Client: A phenylalanine on a helix, with another one turn away, marks the site on this target, a ubiquitin-like domain-containing protein from Hemiptera.

The target sequence is: MMKITVKVFQGQETTFEVNDRTSVKELKQHVSQALKVPVNQQKLLLTGKPLSDEKCLVDYPLIKDGTKINLVVKKAEEECVLRLAVINYLKNRFSEAETGRIADEFMKEFNRSMSTLNLEDIERIATTYYTDD

The starting minibinder is: GAEGIEGLFNALERLSDRRDRGGAGQDLLYAFARQTLLPMLDYFAQNPSPRARRVLRRYFRTQRRFARRLDRRNRERLEADLAEAARVVDRAQ

The predicted pose of the binder on its target:
């Protein structure tokens, strides 16, 4: 048996008792019960790298008694800000179904564009975006 | 690619120039600008260099100019977010 601490990004820490045969998905279920975060919204990170649901804790050599794992709540952060703003902008112009589809496509393109940025892209955006009248 | 990113920014900049848009348009412009900050900081954390710091400082400065085109509430929110982002970049030195 070992104690693993889960630290919510910009939030609280909670400790769980587990063993090395515990799967990552089982750990997420414990987190869900304790913190009321659905499993499908949880991203568990060890040293910045995501843990895979189908693996066990023993598959991660850095996980031992007292290890801290970070939790990022995907849906609450990403969807509460930009996606909700897109929906709110469109809701009086499109049906609910159309608004959802447009918001999903917008977020897909946004996330794809941001995940592929390099330094030259960032410099170009900073120059072009704010000088294009 | 870069053209996809520019397309999204261009569409949102057109929104920023419309006087007839409601608060929802202003909220969307803020949300878009805000949402770019964490990926930019993540890029810098993984690729630190004096050049990367200069480019990100330029990005934040340009975003502050954009913020001045927003309504008061959203301008203040974005300026606060940008100040925090700038502190993160400066501390990484």
């Amino acid at each position: 048996m070992m104690k693993i601490t889960v630290k919510v990004f910009q939030g609280q820490e909670t400790t769980f008792e587990v063993n090395d045969r515990t799967s990552v998905k089982e750990l997420k279920q414990h987190v869900s019960q304790a913190l009321k975060v659905p499993v499908n919204q949880q991203k568990l990170l060890l040293t910045g790298k995501p843990l895979s649901d189908e693996k066990c804790l023993v598959d991660y050599p850095l996980i031992k008694d007292g290890t801290k794992i970070n939790l990022v709540v995907k849906k609450a952060e990403e969807e509460c800000v930009l996606r909700l703003a897109v929906i709110n902008y469109l809701k009086n112009r499109f049906s609910e179904a159309e608004t959802g589809r447009i918001a999903d496509e917008f977020m897909k393109e946004f996330n794809r564009s941001m995940s592929t940025l390099n330094l030259e892209d960032i410099e170009r955006i900073a120059t072009t975006y704010y000088t294009d009248d | 690619g870069a053209e996809g990113i520019e397309g999204l920014f261009n569409a949102l900049e057109r929104l920023s120039d419309r006087r007839d848009r409601g608060g929802a348009g202003q909220d969307l412009l803020y949300a878009f600008a805000r949402q770019t900050l964490l990926p930019m900081l993540d890029y810098f954390a993984q690729n630190p260099s004096p050049r990367a710091r200069r480019v990100l400082r330029r990005y934040f400065r340009t975003q502050r100019r954009f913020a001045r085109r927003l309504d008061r509430r959203n301008r203040e929110r974005l300026e606060a977010d940008l100040a925090e982002a700038a502190r993160v970049v400066d501390r990484a030195q």

Consultant: Those are the target's F106 and F110. Everything I say about structures and binding comes from computed predictions, not measurements. Each step is compared with the baseline, the best design so far.

Client: The first replacement is L56A, in the binder's third helix. What happens?

Consultant: Predicted affinity holds steady. L56 rests against the target's I122, and alanine gives up that contact. The binder's F44 now reaches I122, which may compensate. The starting design remains the baseline.

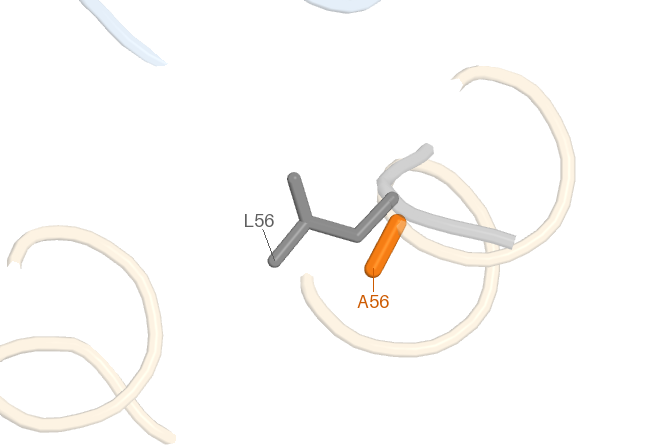
L56A, with no target residue near enough to draw; in close-ups, old side chains are gray, new ones orange and target residues blue. These views use one predicted model apiece and draw its polar contacts as dashes; the text follows the consensus of the predictions, so the two can differ.

Client: And L8Y, in the first helix?

Consultant: It ranks about the same and is not kept. Leucine lies against the target's F106, E109 and F110, whereas tyrosine meets only F106. The larger ring seems tolerated but offers no advantage.

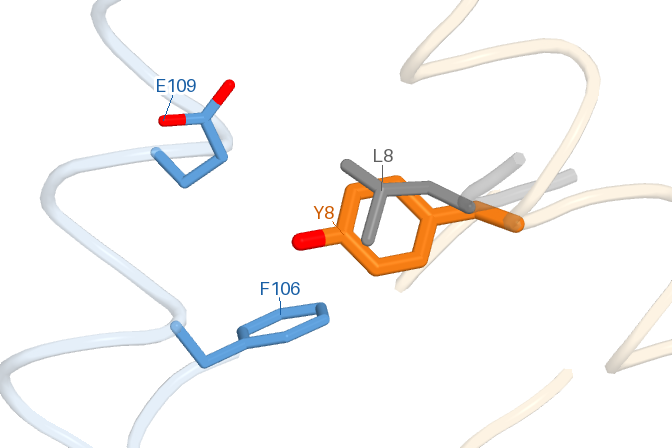
L8Y beside target F106 and E109.

Client: What about F9L in the first helix, with R34D and T36D in the second?

Consultant: Predicted affinity falls sharply, and the variant cannot be placed reliably on the target. In the baseline, binder F9 touches the target's Y129, R34 grazes V81, and T36 sits against F110 and M114. Burying an aspartate against that nonpolar pair could be costly, but the three effects cannot be separated.

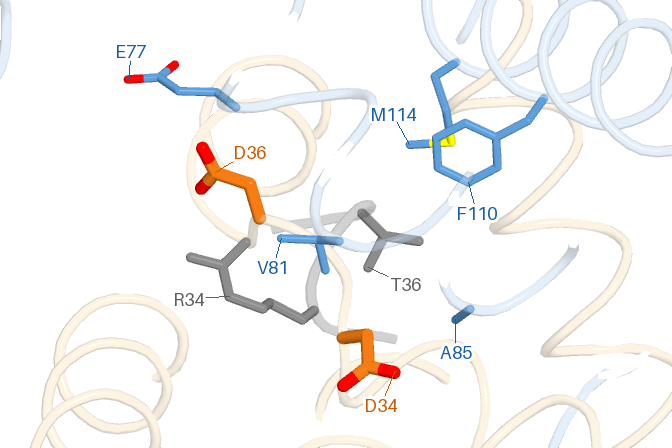
R34D and T36D laid onto the earlier pose, near target V81, F110 and M114.

Client: How does R18L, in a loop, fare with D27F and Q35Y in the second helix?

Consultant: It ranks far lower, with no dependable binding arrangement. Before the change, R18 has no lasting contact, D27 only brushes the target's A85, and Q35 fits against L82 and F110. Bulky rings might crowd this face, though no single replacement can be blamed.

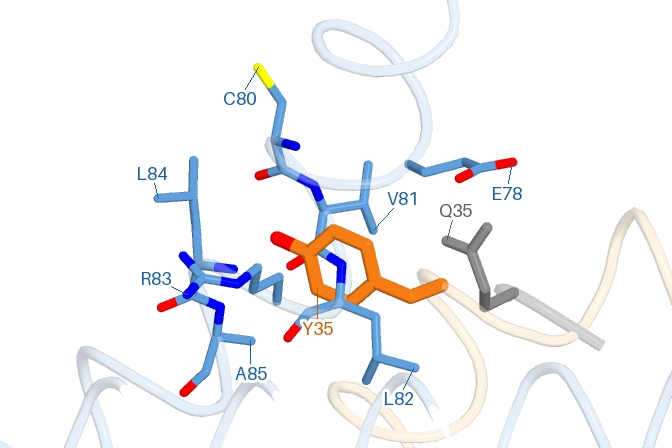
Q35Y laid onto the earlier pose, near target E78, V81 and L82.

Client: Next are E13F and L15A in the first helix, plus F32L in the second.

Consultant: Predicted binding is essentially unchanged, so the baseline stays. Position 13 makes no stable contact either way, and alanine at 15 loses most of leucine's contact with the target's Y89. L32 keeps the target's L82 and F110 but drops F106. A new salt bridge from binder R14 to target D132 may offset some losses.

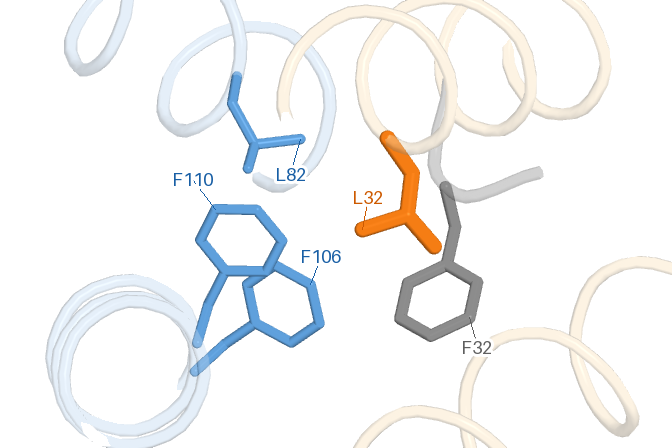
F32L with target L82, F106 and F110.

Client: What does P39G do, within the second helix?

Consultant: Predicted affinity rises, and this becomes the baseline. The contacts don't explain it: proline leans on the target's M114, glycine hardly reaches it, and several neighbouring contacts fade. Proline interrupts a helix's backbone hydrogen bonding, so removing it may let the helix settle more favorably.

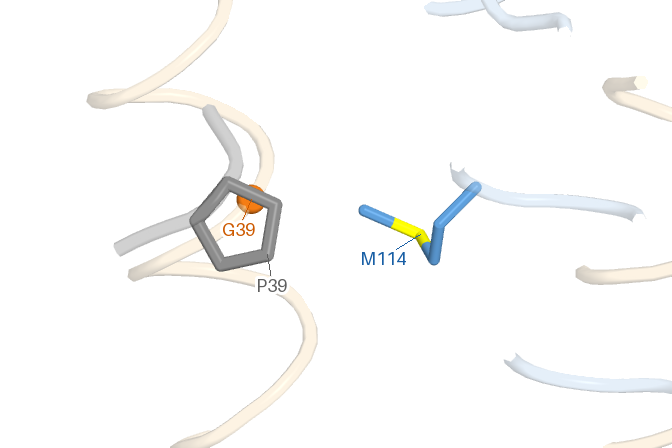
P39G next to target M114.

Client: And A2V, in the loop at the binder's N-terminus?

Consultant: Predicted affinity is lower, so alanine stays. Both side chains touch the target's D121, R124 and I125, leaving no clear explanation. Valine's branch close to the backbone may sit awkwardly in this spot.

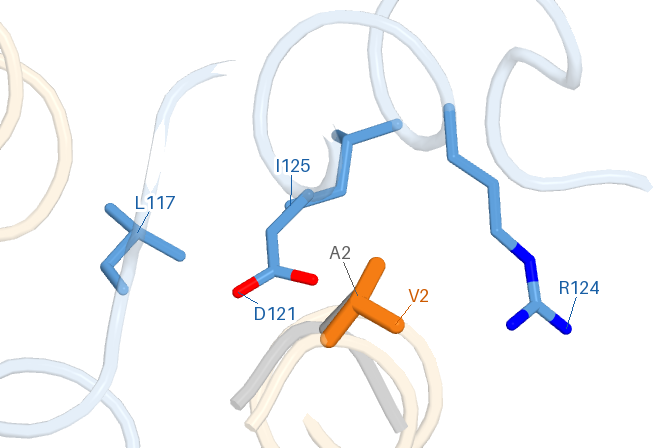
A2V among target L117, D121, R124 and I125.

Client: What about T36V, in the second helix?

Consultant: The ranking hardly moves, and the baseline stands. Threonine now only skims the target's F110 and M114, while valine makes firmer contact with F110. Swapping a hydroxyl for a methyl suits an aromatic neighbour, yet brings no clear predicted gain.

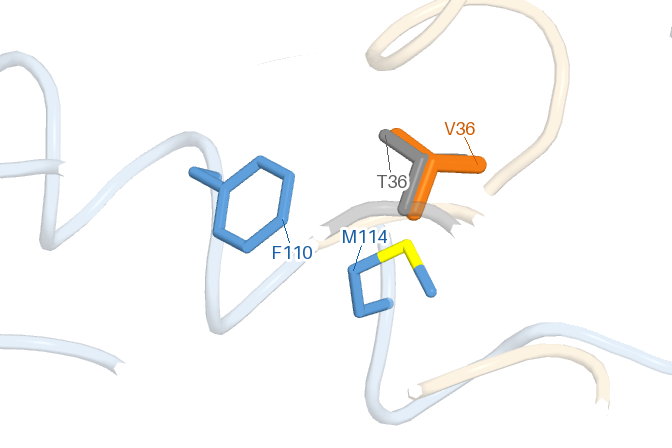
T36V beside target F110 and M114.

Client: How do L28A, A31I and L38R do together, all in the second helix?

Consultant: Predicted binding is weaker, and the set is dropped. L28 spans the target's A85, V86 and Y89, but alanine retains only A85. I31 adds V81 and A85 to alanine's L82 contact, and R38 forms a salt bridge with E78, where leucine had only glancing contacts elsewhere. Lost nonpolar coverage at 28 may outweigh those additions.

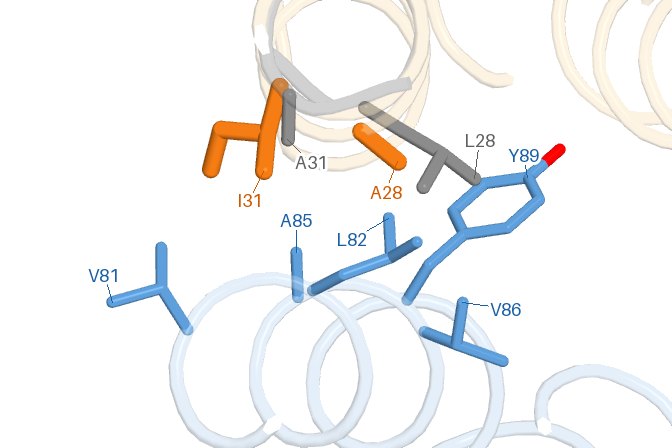
L28A and A31I along target V81, L82, A85, V86 and Y89.

Client: And Y43R, further along that helix?

Consultant: Predicted affinity decreases, so tyrosine is retained. Its ring lies across the target's N118, L119 and I122. Arginine instead hydrogen-bonds to the backbone of S115 and L117. Those polar links apparently cannot make up for a broad ring covering nonpolar side chains.

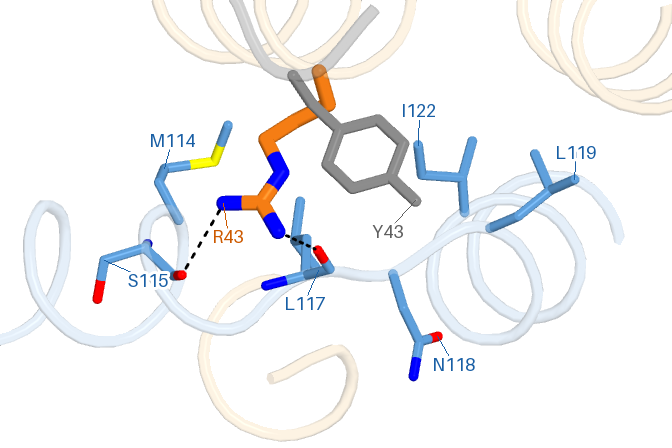
Y43R near target S115, L117, N118, L119 and I122.

Client: What happens with F32M, also in the second helix?

Consultant: It ranks lower and is set aside. Methionine touches the target's F106 and F110 just as phenylalanine does, so the contact partners don't account for it. A flexible chain may fit less well than a rigid ring. Leucine was tolerated here, though, with other replacements on the earlier baseline, so a ring may not be essential.

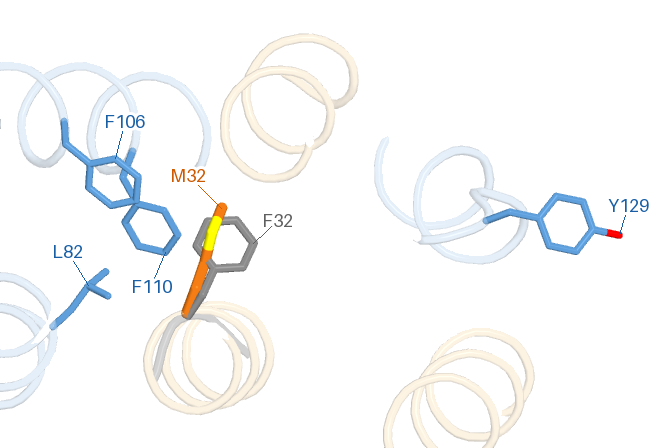
F32M with target L82, F106, F110 and Y129.

Client: How about R21A, in the loop before the second helix?

Consultant: Predicted affinity falls, and arginine stays. R21 has no persistent target contact, while alanine gains one with Y89, so the interface does not explain the decline. The arginine might instead help shape the binder's own loop.

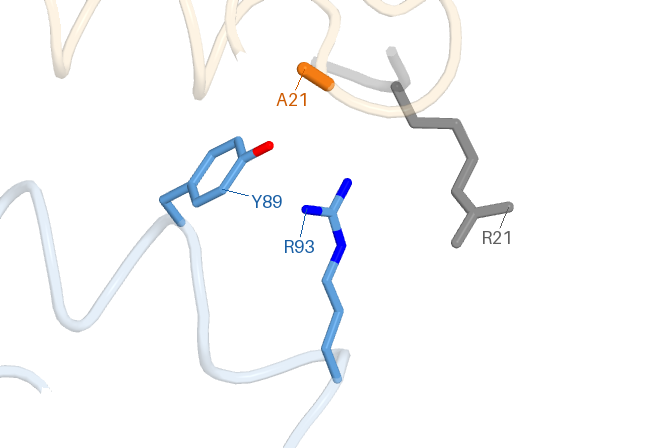
R21A near target Y89 and R93.

Client: What about G1E and A2G in the N-terminal loop, with I5P in the first helix?

Consultant: Predicted binding is much weaker, so none is kept. G1's hydrogen bonds to the target's S113 and T116 vanish, as do A2's contacts with D121, R124 and I125. I5 nestles among the target's F110, S113, M114 and I125, whereas proline keeps only S113. Together, the changes seem to loosen this end of the binder.

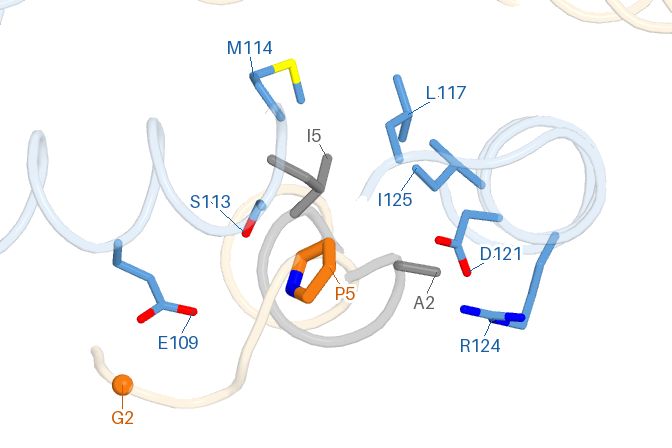
I5P and A2G near target S113, M114, D121, R124 and I125.

Client: And A2F in that loop, with E6D and L12F in the first helix?

Consultant: Predicted affinity increases, and all three enter the baseline. F2 leaves alanine's site and lies against the target's F106 and E109, a relocation valine did not make. D6 preserves the salt bridge to R124 and trades a hydrogen bond with T128 for a backbone-mediated one with Y129. F12 keeps leucine's F106 contact and adds a backbone hydrogen bond to Y130. More aromatic contact around F106 plausibly helps, but the credit belongs to the set.

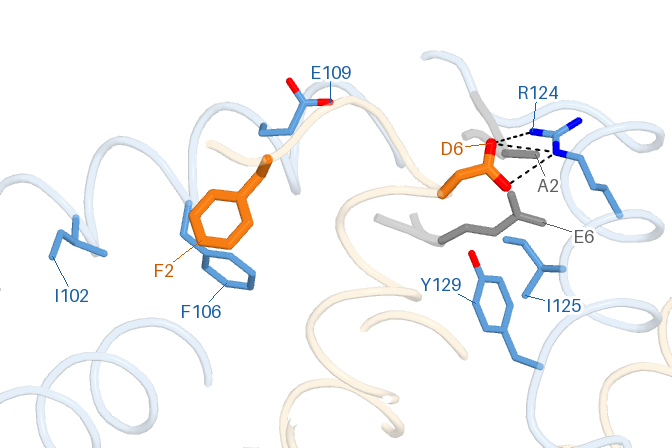
A2F and E6D with target I102, F106, E109, R124, I125 and Y129.

Client: What does L38R do alone, in the second helix?

Consultant: Predicted affinity is about level, and leucine stays. On this baseline it touches the target's E78, and arginine turns that contact into a salt bridge. Exposed charge pairs often gain little because they compete with water. This also hints that L38R was not the trouble in its earlier combination.

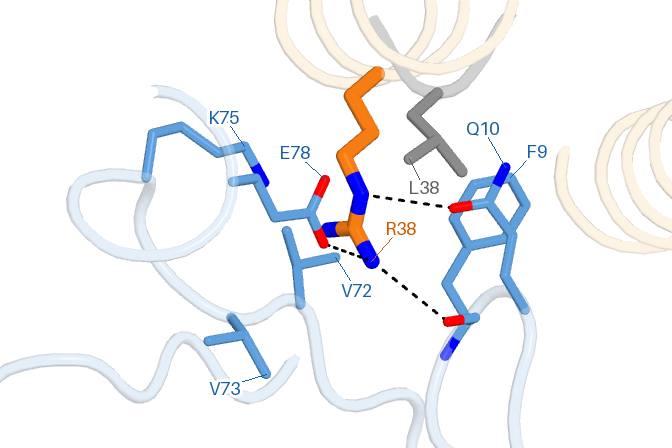
L38R near target V72, K75 and E78.

Client: And D42L, one turn further on?

Consultant: Predicted binding is stronger, making this the new baseline. Aspartate has no regular partner, while leucine reaches V72 on a target strand. Binder R34 also gains hydrogen bonds with target Q10. A nonpolar side chain suits the valine, and seems to extend the interface onto the strands.

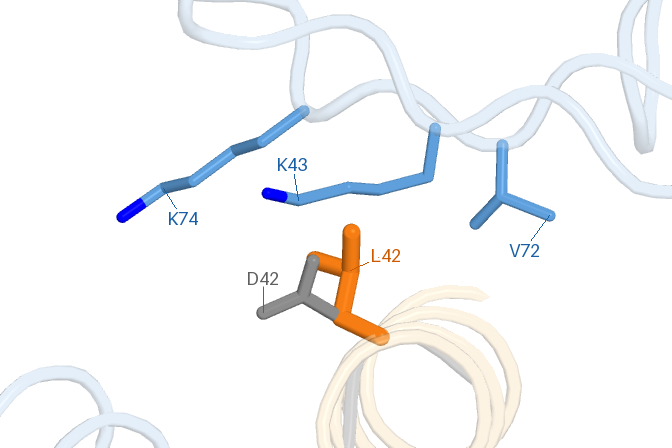
D42L with target K43, V72 and K74.

Client: How does F9A fare, in the binder's first helix?

Consultant: Predicted affinity drops steeply, so it is discarded. The ring rests on the target's I125 and Y129, and alanine holds neither. Nearby, binder F2 loses its contact with target I102, and G4 its hydrogen bond to E109. The ring probably fills a nonpolar gap and steadies the whole segment.

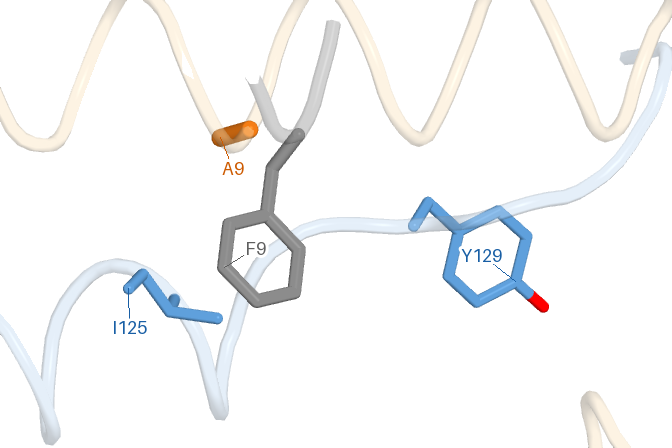
F9A beside target I125 and Y129.

Client: And L28G, in the second helix?

Consultant: It ranks far lower, and the baseline is unchanged. Leucine covers the target's A85, V86 and Y89, while glycine makes only faint contact with V81, L82 and A85. Glycine also tends to destabilize helices. Along with the decline in the set containing L28A, this suggests the patch needs a substantial nonpolar side chain.

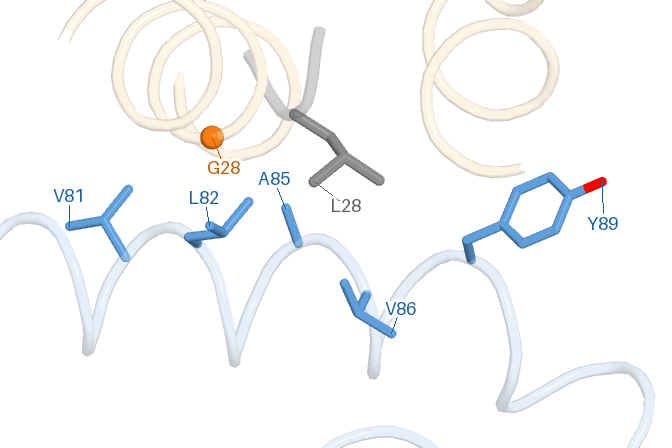
L28G facing target V81, L82, A85, V86 and Y89.

Client: Which design comes out best overall?

Consultant: The one carrying A2F, E6D, L12F, P39G and D42L. It ranks far higher than the start, and its interface is predicted with confidence.

Its sequence is: GFEGIDGLFNAFERLSDRRDRGGAGQDLLYAFARQTLLGMLLYFAQNPSPRARRVLRRYFRTQRRFARRLDRRNRERLEADLAEAARVVDRAQ

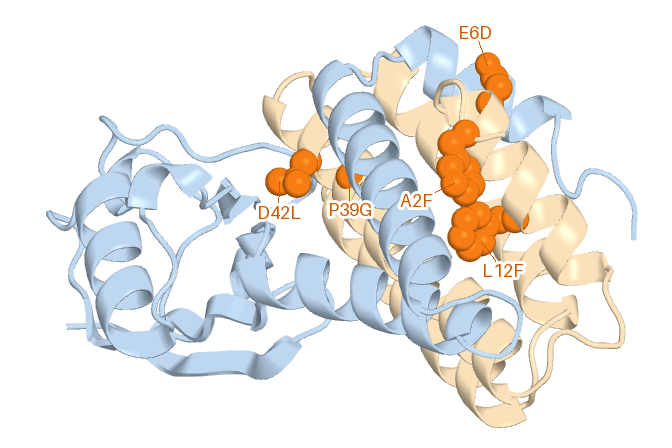
The final complex, with the target pale blue, the binder pale orange and side chains that differ from the start as orange spheres.

Client: So what does this target want from a binder?

Consultant: The predictions favor broad nonpolar coverage of its helices. The clearest cases are binder F9 against target I125 and Y129, and binder L28 against A85, V86 and Y89. They also favor the ring of Y43 over the target's L119 and I122, and phenylalanine over methionine at 32, facing F106 and F110. Binder F2 and F12 add rings around F106, though their support comes only as a set with D6, which pairs with target R124. Binder I5 contacts S113 and I125, leucine at 42 reaches V72, and glycine is preferred to proline at 39.

Binder positions 8, 38 and 56 tolerate the replacements tried, and extra polar links alone bring no predicted gain. The predictions argue against shrinking 9 or 28, putting arginine at 43 or valine at 2, and trimming R21 to alanine. With less certainty, since these came in groups, they also discourage aspartate at 36, bulky rings at 27 and 35, and proline at 5.